Biochemist: We start with a nanobody against an archaeal acylphosphatase, both numbered sequentially along the chain.

The target: MVSKKIIVSGRVQGVFYRRFVYNYAIKLGLKGYVKNLVNGDVEIVVQGETSKINELIKECRKGPNGAYVENIELSEFEEKVFASFEIRY

The starting nanobody: DVQLQASGGGSVQAGGSLRLSCVASQNISSMDGMGWYRQVPGSQRERVALIIGDRTFYAGSVEGRFTISRDNAKNSIYLQMNNLKPEDSAVYYCRAAAGRLYWGQGTQVTVSS

Folding the sequences together gives this model.
């Protein structure tokens, strides 16, 4: 079990990006959250198997129709165990 | 490393115009995206405008008033800011995406009523 923080930059808000991420995270059995940041980026915190997290990252690079991903930044996340995956507002 | 030099800030009265410039140290045609952000003291930076390939995107608060543009020959992006309002006062930063994110230093824009 590992935890990652994923920051997605680009045209990623107002295009159903958080719902896109939520759906894949549930399918992959991942826990954590996704939320919009004030600066226009999307923050994803995700916990689970490394192979499943890597699958999520591949889908995040694609994004839903209408999204344009400019950059994905990965870092470690160590603070908390999540029981579910949720969209935060 | 990409170095970004932003300029063109200043003081204007409400309704006025300014044009910001950002010069990159590397060829901007190879970048994954570039944009303008602004920050009021005590707040997080917010995105103002974004250019990815030939597509442009704007914050709702500036749409119709601001225009981002690119000049590959000069390795520069610009922000034309028209019909400026006091709430547009902020430090403006340019940013480039090229494998990672690179930030320029800020340029102050002050709009007086």

How does it sit?

Structural biologist: Against target strands and their adjoining loops. In CDR2, Ile52, Arg55 and Phe57 gather around target Tyr68, while Leu50 and framework Arg47 meet target Gly10. The backbone of CDR1's Met34 hydrogen-bonds to target Glu70. In CDR3, Arg95 forms salt bridges with target Asp41 and Glu70, and Leu101 rests on target Asn71. Every structure and effect here is computed, with no experimental confirmation.

Biochemist: Would a nanobody with Ile52Trp and Arg100Lys outcompete this parent?

Structural biologist: No, it is predicted to lose badly. Ile52 lies against target Tyr68, and CDR3's Arg100 only grazes target Asn71. The mutant has no reliable placement, so its contacts cannot tell us which substitution matters.

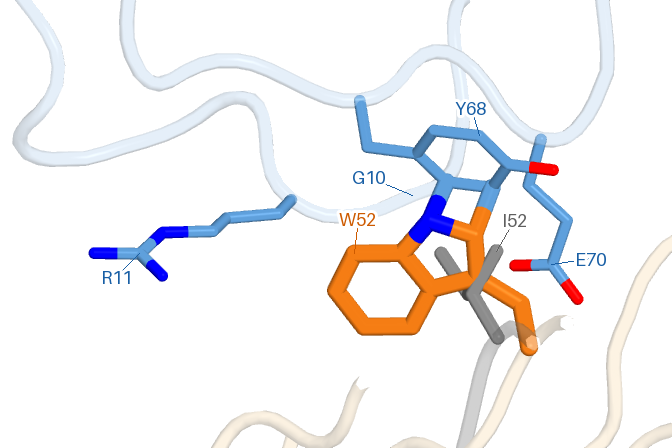
Ile52Trp near target Gly10, Arg11, Tyr68 and Glu70, with the old side chain gray, the new one orange and target residues blue. Only one of the repeated predictions is pictured each time, with dashes for its possible hydrogen bonds; the text goes by what most predictions agree on, which may be fewer bonds.

Biochemist: Is the binder improved by Arg100Glu alone?

Structural biologist: It appears not; predicted binding worsens sharply, leaving no trustworthy pose. Arg100's slight contact hardly explains that. Perhaps a negative charge is unwelcome near a site bearing target Asp41, Glu70 and Glu73.

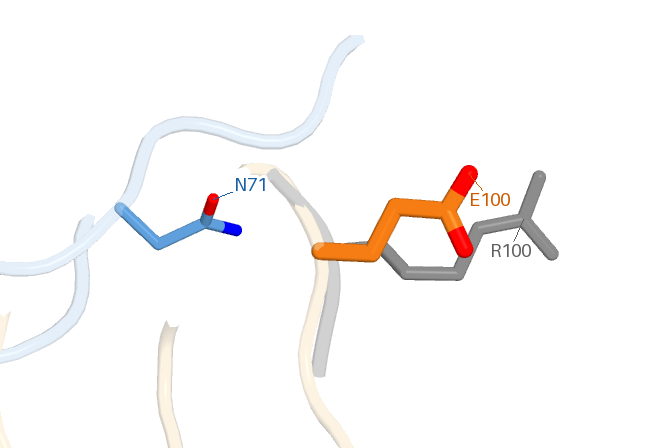
Arg100Glu beside target Asn71.

Biochemist: Does Ile52Trp with Leu101Phe favour or disfavour binding?

Structural biologist: It strongly disfavours it in the prediction. Larger aromatics replace the side chains touching target Tyr68 and Asn71, but the resulting complex is too uncertain to show a cause.

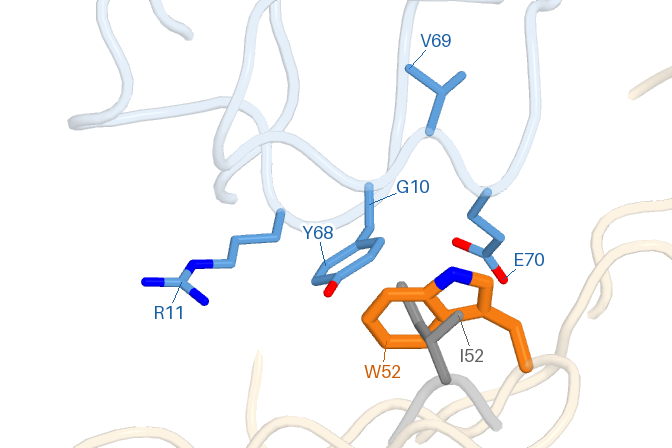
Ile52Trp with target Gly10, Arg11, Tyr68, Val69 and Glu70.

Biochemist: Would Phe57Trp with Arg100Lys be worth keeping?

Structural biologist: No, expected binding declines steeply. Phe57 lies against target Arg11 and Tyr68. The substitutions preserve an aromatic ring and a positive charge, yet the mutant finds no convincing fit, which the old contacts don't explain.

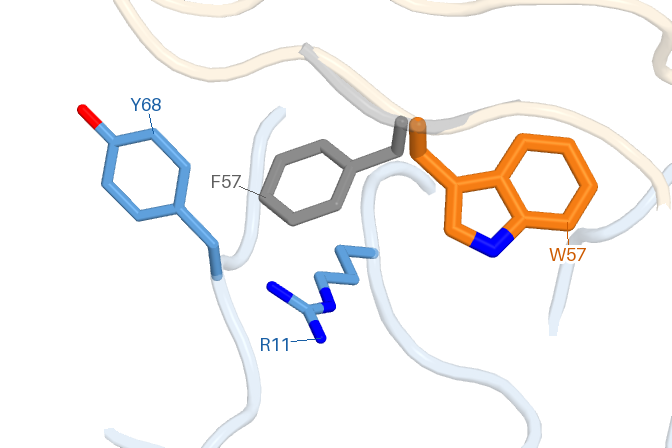
Phe57Trp beside target Arg11 and Tyr68.

Biochemist: How do Ile52Val and Arg55Gln affect the thermodynamic favourability of binding?

Structural biologist: It is predicted to fall a long way, with the placement unresolved. Both parent residues touch target Tyr68, and Arg55 hydrogen-bonds to it. Shortening both may leave that ring poorly covered.

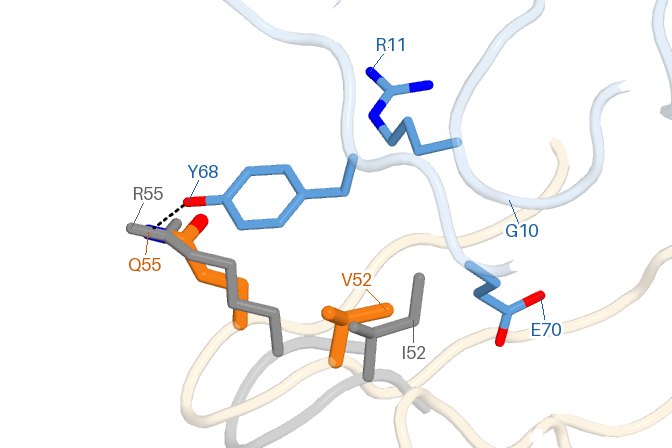
Ile52Val and Arg55Gln with target Gly10, Arg11, Tyr68 and Glu70.

Biochemist: If Asp32Asn, Phe57Trp and Arg100Lys were the only differences from the parent, would binding stay the same?

Structural biologist: No, predicted binding increases. In CDR1, Asp32 only brushes target Glu70, whereas Asn32 sits against it and hydrogen-bonds to its backbone. Trp57 and Lys100 keep their predecessors' partners, and Leu50 gains contact with target Arg11. Since those two substitutions lose without Asp32Asn, it makes the difference here, plausibly by replacing a repelling charge with a hydrogen-bond donor. All three enter the parent.

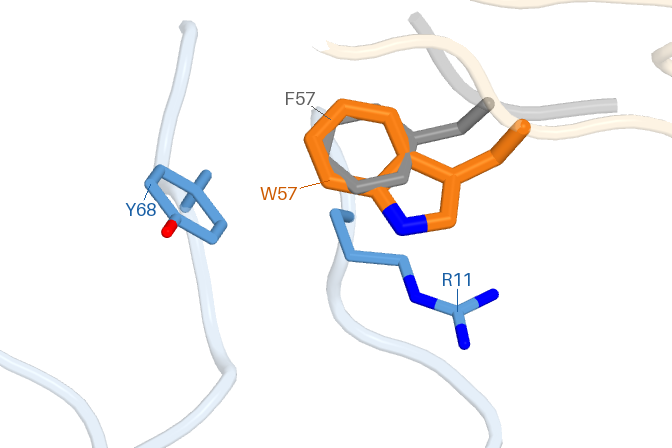
Phe57Trp with target Arg11 and Tyr68.

Biochemist: Would adding Arg55Lys and Leu101Phe outcompete that new parent?

Structural biologist: Yes, by a wide predicted margin. Lys55 still touches target Tyr68, though the hydrogen bond goes. Where leucine met only target Asn71, Phe101 also covers Ile7, Ser9 and Glu73, with a backbone hydrogen bond to Glu73. Asn32 moves its hydrogen bond to target Asn71, which Ala97 and the Gly99 backbone also engage, while Leu50 leaves target Arg11. A broad ring lying across the strands seems the likelier contributor, but neither substitution is isolated. Both are kept.

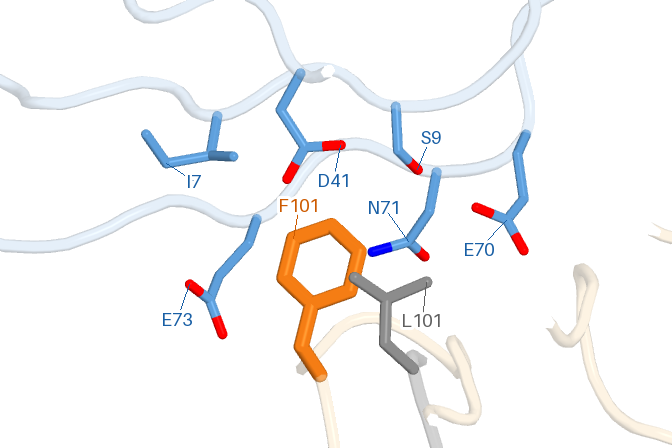
Leu101Phe with target Ile7, Ser9, Asp41, Glu70, Asn71 and Glu73.

Biochemist: Do Asn32Arg, Lys55Trp and Arg95Ser improve the binder?

Structural biologist: It appears not; modelled binding is far worse, and the pose is unreliable. Serine cannot reproduce Arg95's salt bridges to target Asp41 and Glu70. That is one plausible cause, but the residues facing target Asn71 and Tyr68 change too.

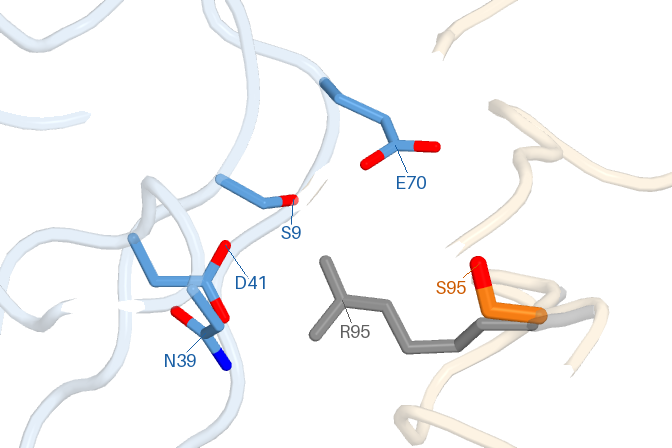
Arg95Ser, overlaid on the parent's pose, with target Ser9, Asn39, Asp41 and Glu70.

Biochemist: Does Ile52Trp by itself favour or disfavour binding in this parent?

Structural biologist: It favours it, according to the prediction. Ile52 touches target Tyr68 and Glu70; tryptophan adds Gly10 and Arg11 and hydrogen-bonds to the Val69 backbone. Its large ring and NH donor seem suited to bridging these loops. Arg47 gains contact with target Gly40, and Leu50 with Glu70. In exchange, Trp57 leaves target Tyr68, and Glu70 loses its Asn32 contact and Arg95 salt bridge. Trp52 is kept; its earlier losses, with other companions, suggest that context matters.

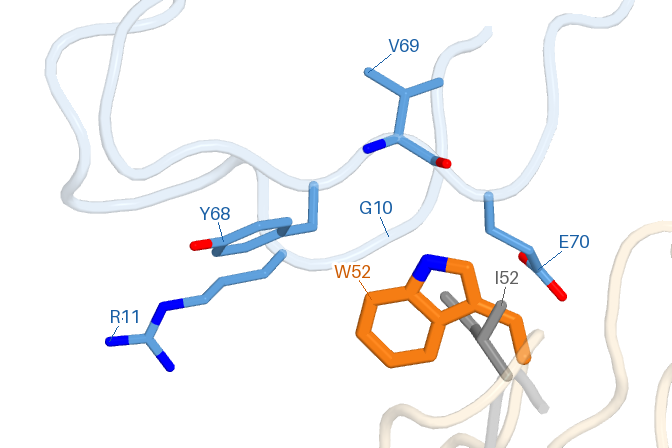
Ile52Trp among target Gly10, Arg11, Tyr68, Val69 and Glu70.

Biochemist: Would Asn32Thr, Gly33Asp and Leu50Ile be worth adopting?

Structural biologist: No, computed binding drops heavily, and no dependable complex emerges. Threonine may miss Asn32's hydrogen bond to target Asn71, Asp33 could bring a like charge beside target Glu70, and isoleucine reshapes the contact with target Gly10. Their effects cannot be separated.

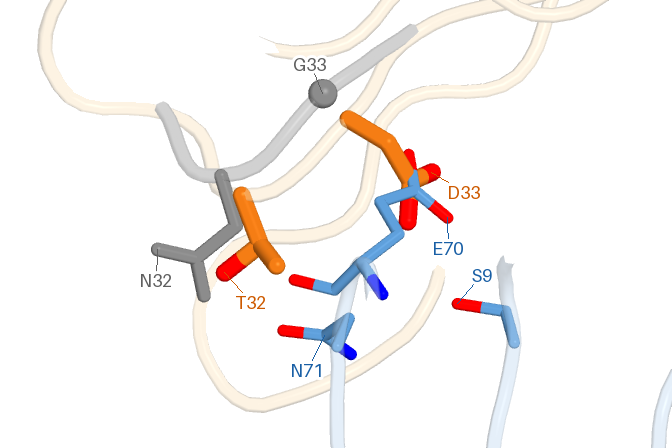
Asn32Thr and Gly33Asp, overlaid on the parent's pose, with target Ser9, Glu70 and Asn71.

Biochemist: What do Leu50Arg and Gly99Ile do to the favourability of binding?

Structural biologist: It goes far down in the prediction, with the arrangement uncertain. Leu50 fits against target Gly10 and Glu70, where arginine may be too long. Isoleucine could also restrict the backbone shape that lets Gly99 hydrogen-bond to target Asn71.

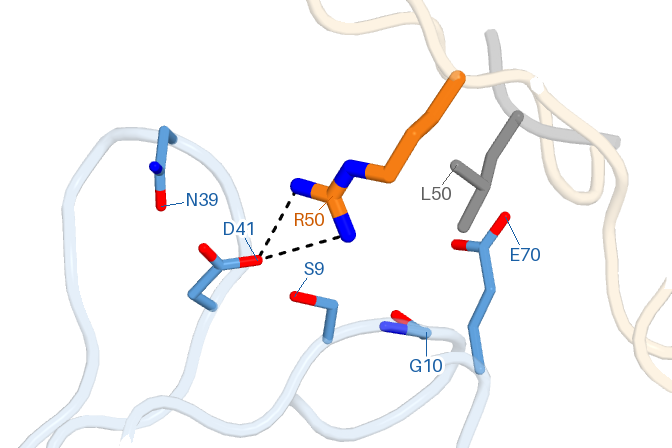
Leu50Arg with target Ser9, Gly10, Asn39, Asp41 and Glu70.

Biochemist: With Phe101Val as the only difference, would binding remain the same?

Structural biologist: No, it is expected to decrease greatly, and the fit becomes doubtful. This isolates position 101: valine is hydrophobic, but probably too small to span target Ile7, Ser9, Asn71 and Glu73 as the ring does.

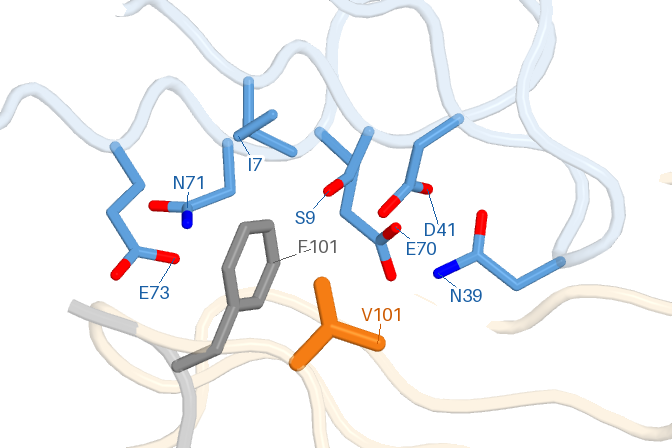
Phe101Val with target Ile7, Ser9, Asn39, Asp41, Glu70, Asn71 and Glu73.

Biochemist: Would a mutant with Gly33Pro, Gly99Asn and Phe101Leu outcompete the parent?

Structural biologist: No, it would plausibly lose by a lot; the prediction cannot place it securely. Leucine covered less of the target in earlier parents, and replacing the glycines beside target Glu70 and Asn71 may also strain the loops.

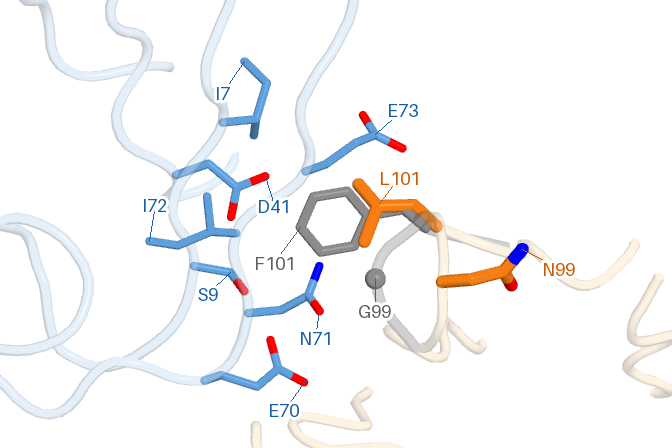
Phe101Leu and Gly99Asn, overlaid on the parent's pose, with target Ile7, Ser9, Asp41 and Glu70 through Glu73.

Biochemist: Is the binder improved by Asn32Leu with Phe101Ile?

Structural biologist: Apparently not; predicted binding is much weaker, without a credible pose. Leucine's side chain cannot hydrogen-bond to target Asn71, and isoleucine lacks the flat face that covers the strands. Either could matter.

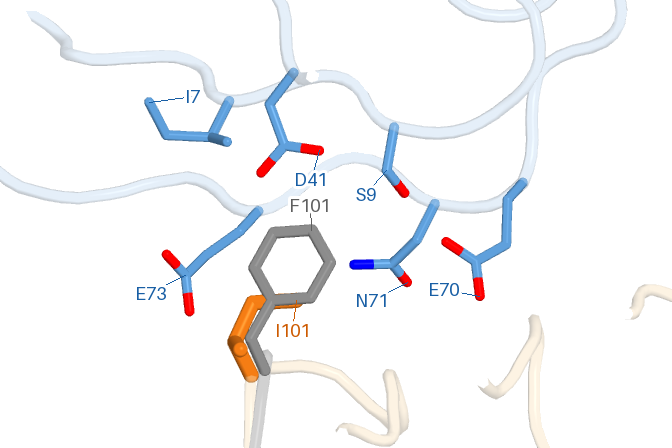
Phe101Ile, overlaid on the parent's pose, with target Ile7, Ser9, Asp41, Glu70, Asn71 and Glu73.

Biochemist: Do Trp57Phe, Ala97Thr and Phe101Leu favour or disfavour binding?

Structural biologist: They heavily disfavour it in the model, leaving the placement unclear. The ring against target Arg11 shrinks, threonine may crowd Ala97's spot against target Glu70 and Asn71, and Phe101 goes. No single substitution can be blamed.

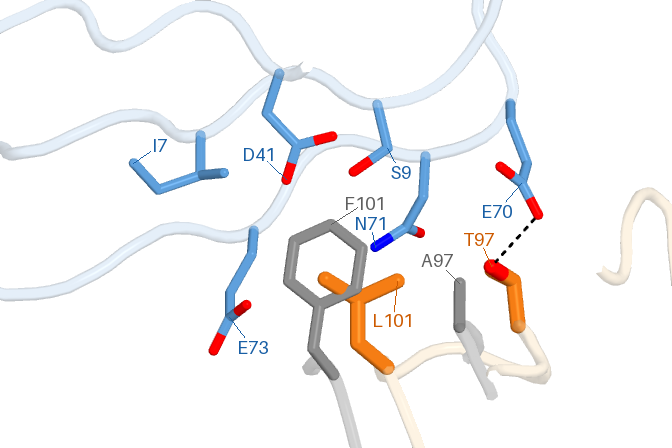
Phe101Leu and Ala97Thr with target Ile7, Ser9, Asp41, Glu70, Asn71 and Glu73.

Biochemist: Would Ala98His with Phe101Val be worth keeping?

Structural biologist: No, expected binding declines severely, with no settled pose. Ala98 only skims target Asn71. Valine alone already loses heavily, so we learn just that histidine does not rescue it.

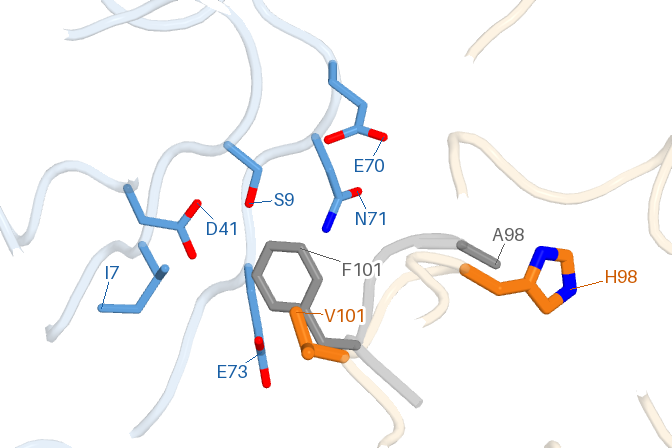
Phe101Val and Ala98His with target Ile7, Ser9, Asp41, Glu70, Asn71 and Glu73.

Biochemist: How does Phe101Pro affect the favourability of binding?

Structural biologist: The computed favourability plunges, and the complex is ill defined. Proline removes the aromatic surface and has no backbone NH, so it may also disrupt the hydrogen bond to target Glu73.

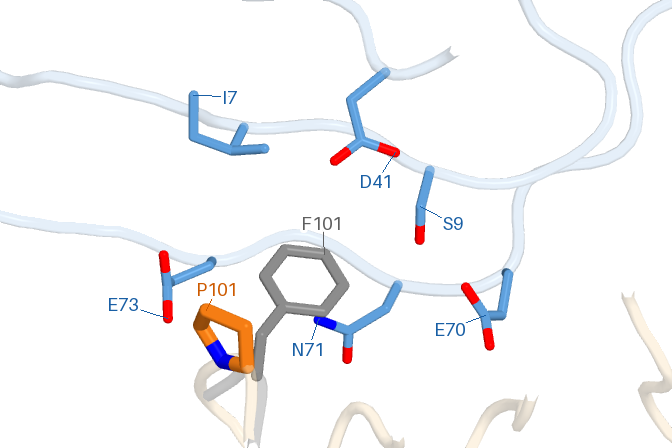
Phe101Pro, overlaid on the parent's pose, with target Ile7, Ser9, Asp41, Glu70, Asn71 and Glu73.

Biochemist: Would binding stay the same with Trp52Thr and Phe101Tyr?

Structural biologist: No, it is predicted to decrease drastically, with no reliable arrangement. Threonine probably cannot bridge target Gly10 and Tyr68 as tryptophan does. Tyrosine keeps the ring and adds a hydroxyl, but its own effect is unknown.

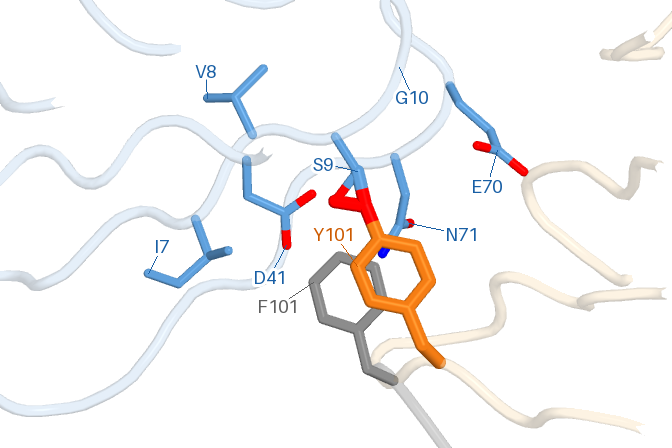
Phe101Tyr with target Ile7 through Gly10, Asp41, Glu70 and Asn71.

Biochemist: Which design comes out best overall?

Structural biologist: The parent carrying Asp32Asn, Ile52Trp, Arg55Lys, Phe57Trp, Arg100Lys and Leu101Phe. It has a confidently modelled interface and is predicted to bind far better than the start.

Its sequence: DVQLQASGGGSVQAGGSLRLSCVASQNISSMNGMGWYRQVPGSQRERVALIWGDKTWYAGSVEGRFTISRDNAKNSIYLQMNNLKPEDSAVYYCRAAAGKFYWGQGTQVTVSS

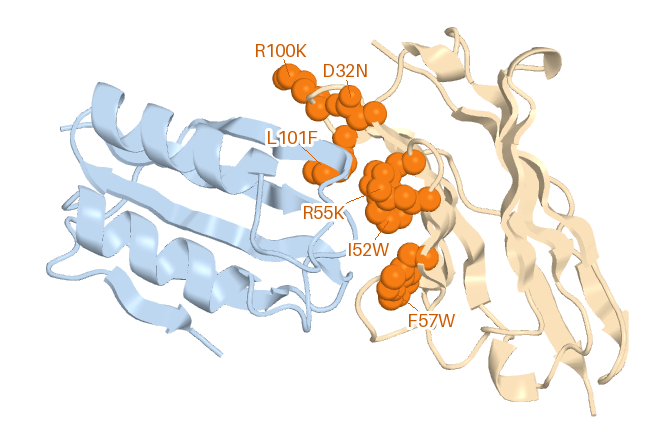
The whole final complex, target pale blue and binder pale orange, with side chains that differ from the start as orange spheres.

Biochemist: So what does this target want from a binder?

Structural biologist: The predictions favour two aromatic anchors: Phe101 across the target's Ile7, Ser9, Asn71 and Glu73, and, in this background, Trp52 between its Gly10 and Tyr68 loops. They also favour neutral, hydrogen-bonding Asn32 over aspartate near target Glu70 and Asn71.

The supporting positions are less well isolated. Arg47 and Arg95 supply positive charge to target Asp41, Lys55 and Trp57 cover target Tyr68 and Arg11, and Leu50 and small Ala97 fit against target Glu70. The Met34 and Gly99 backbones add hydrogen bonds, while framework Tyr37 and Gln44 touch target Asn39 and Val38.

The predictions argue against acidic residues at binder positions 32 and 100, against non-aromatic replacements at 101 and, less certainly, against shrinking 52 or replacing the loop glycines. They also favour judging each substitution in context, since one that loses in one combination can help in another.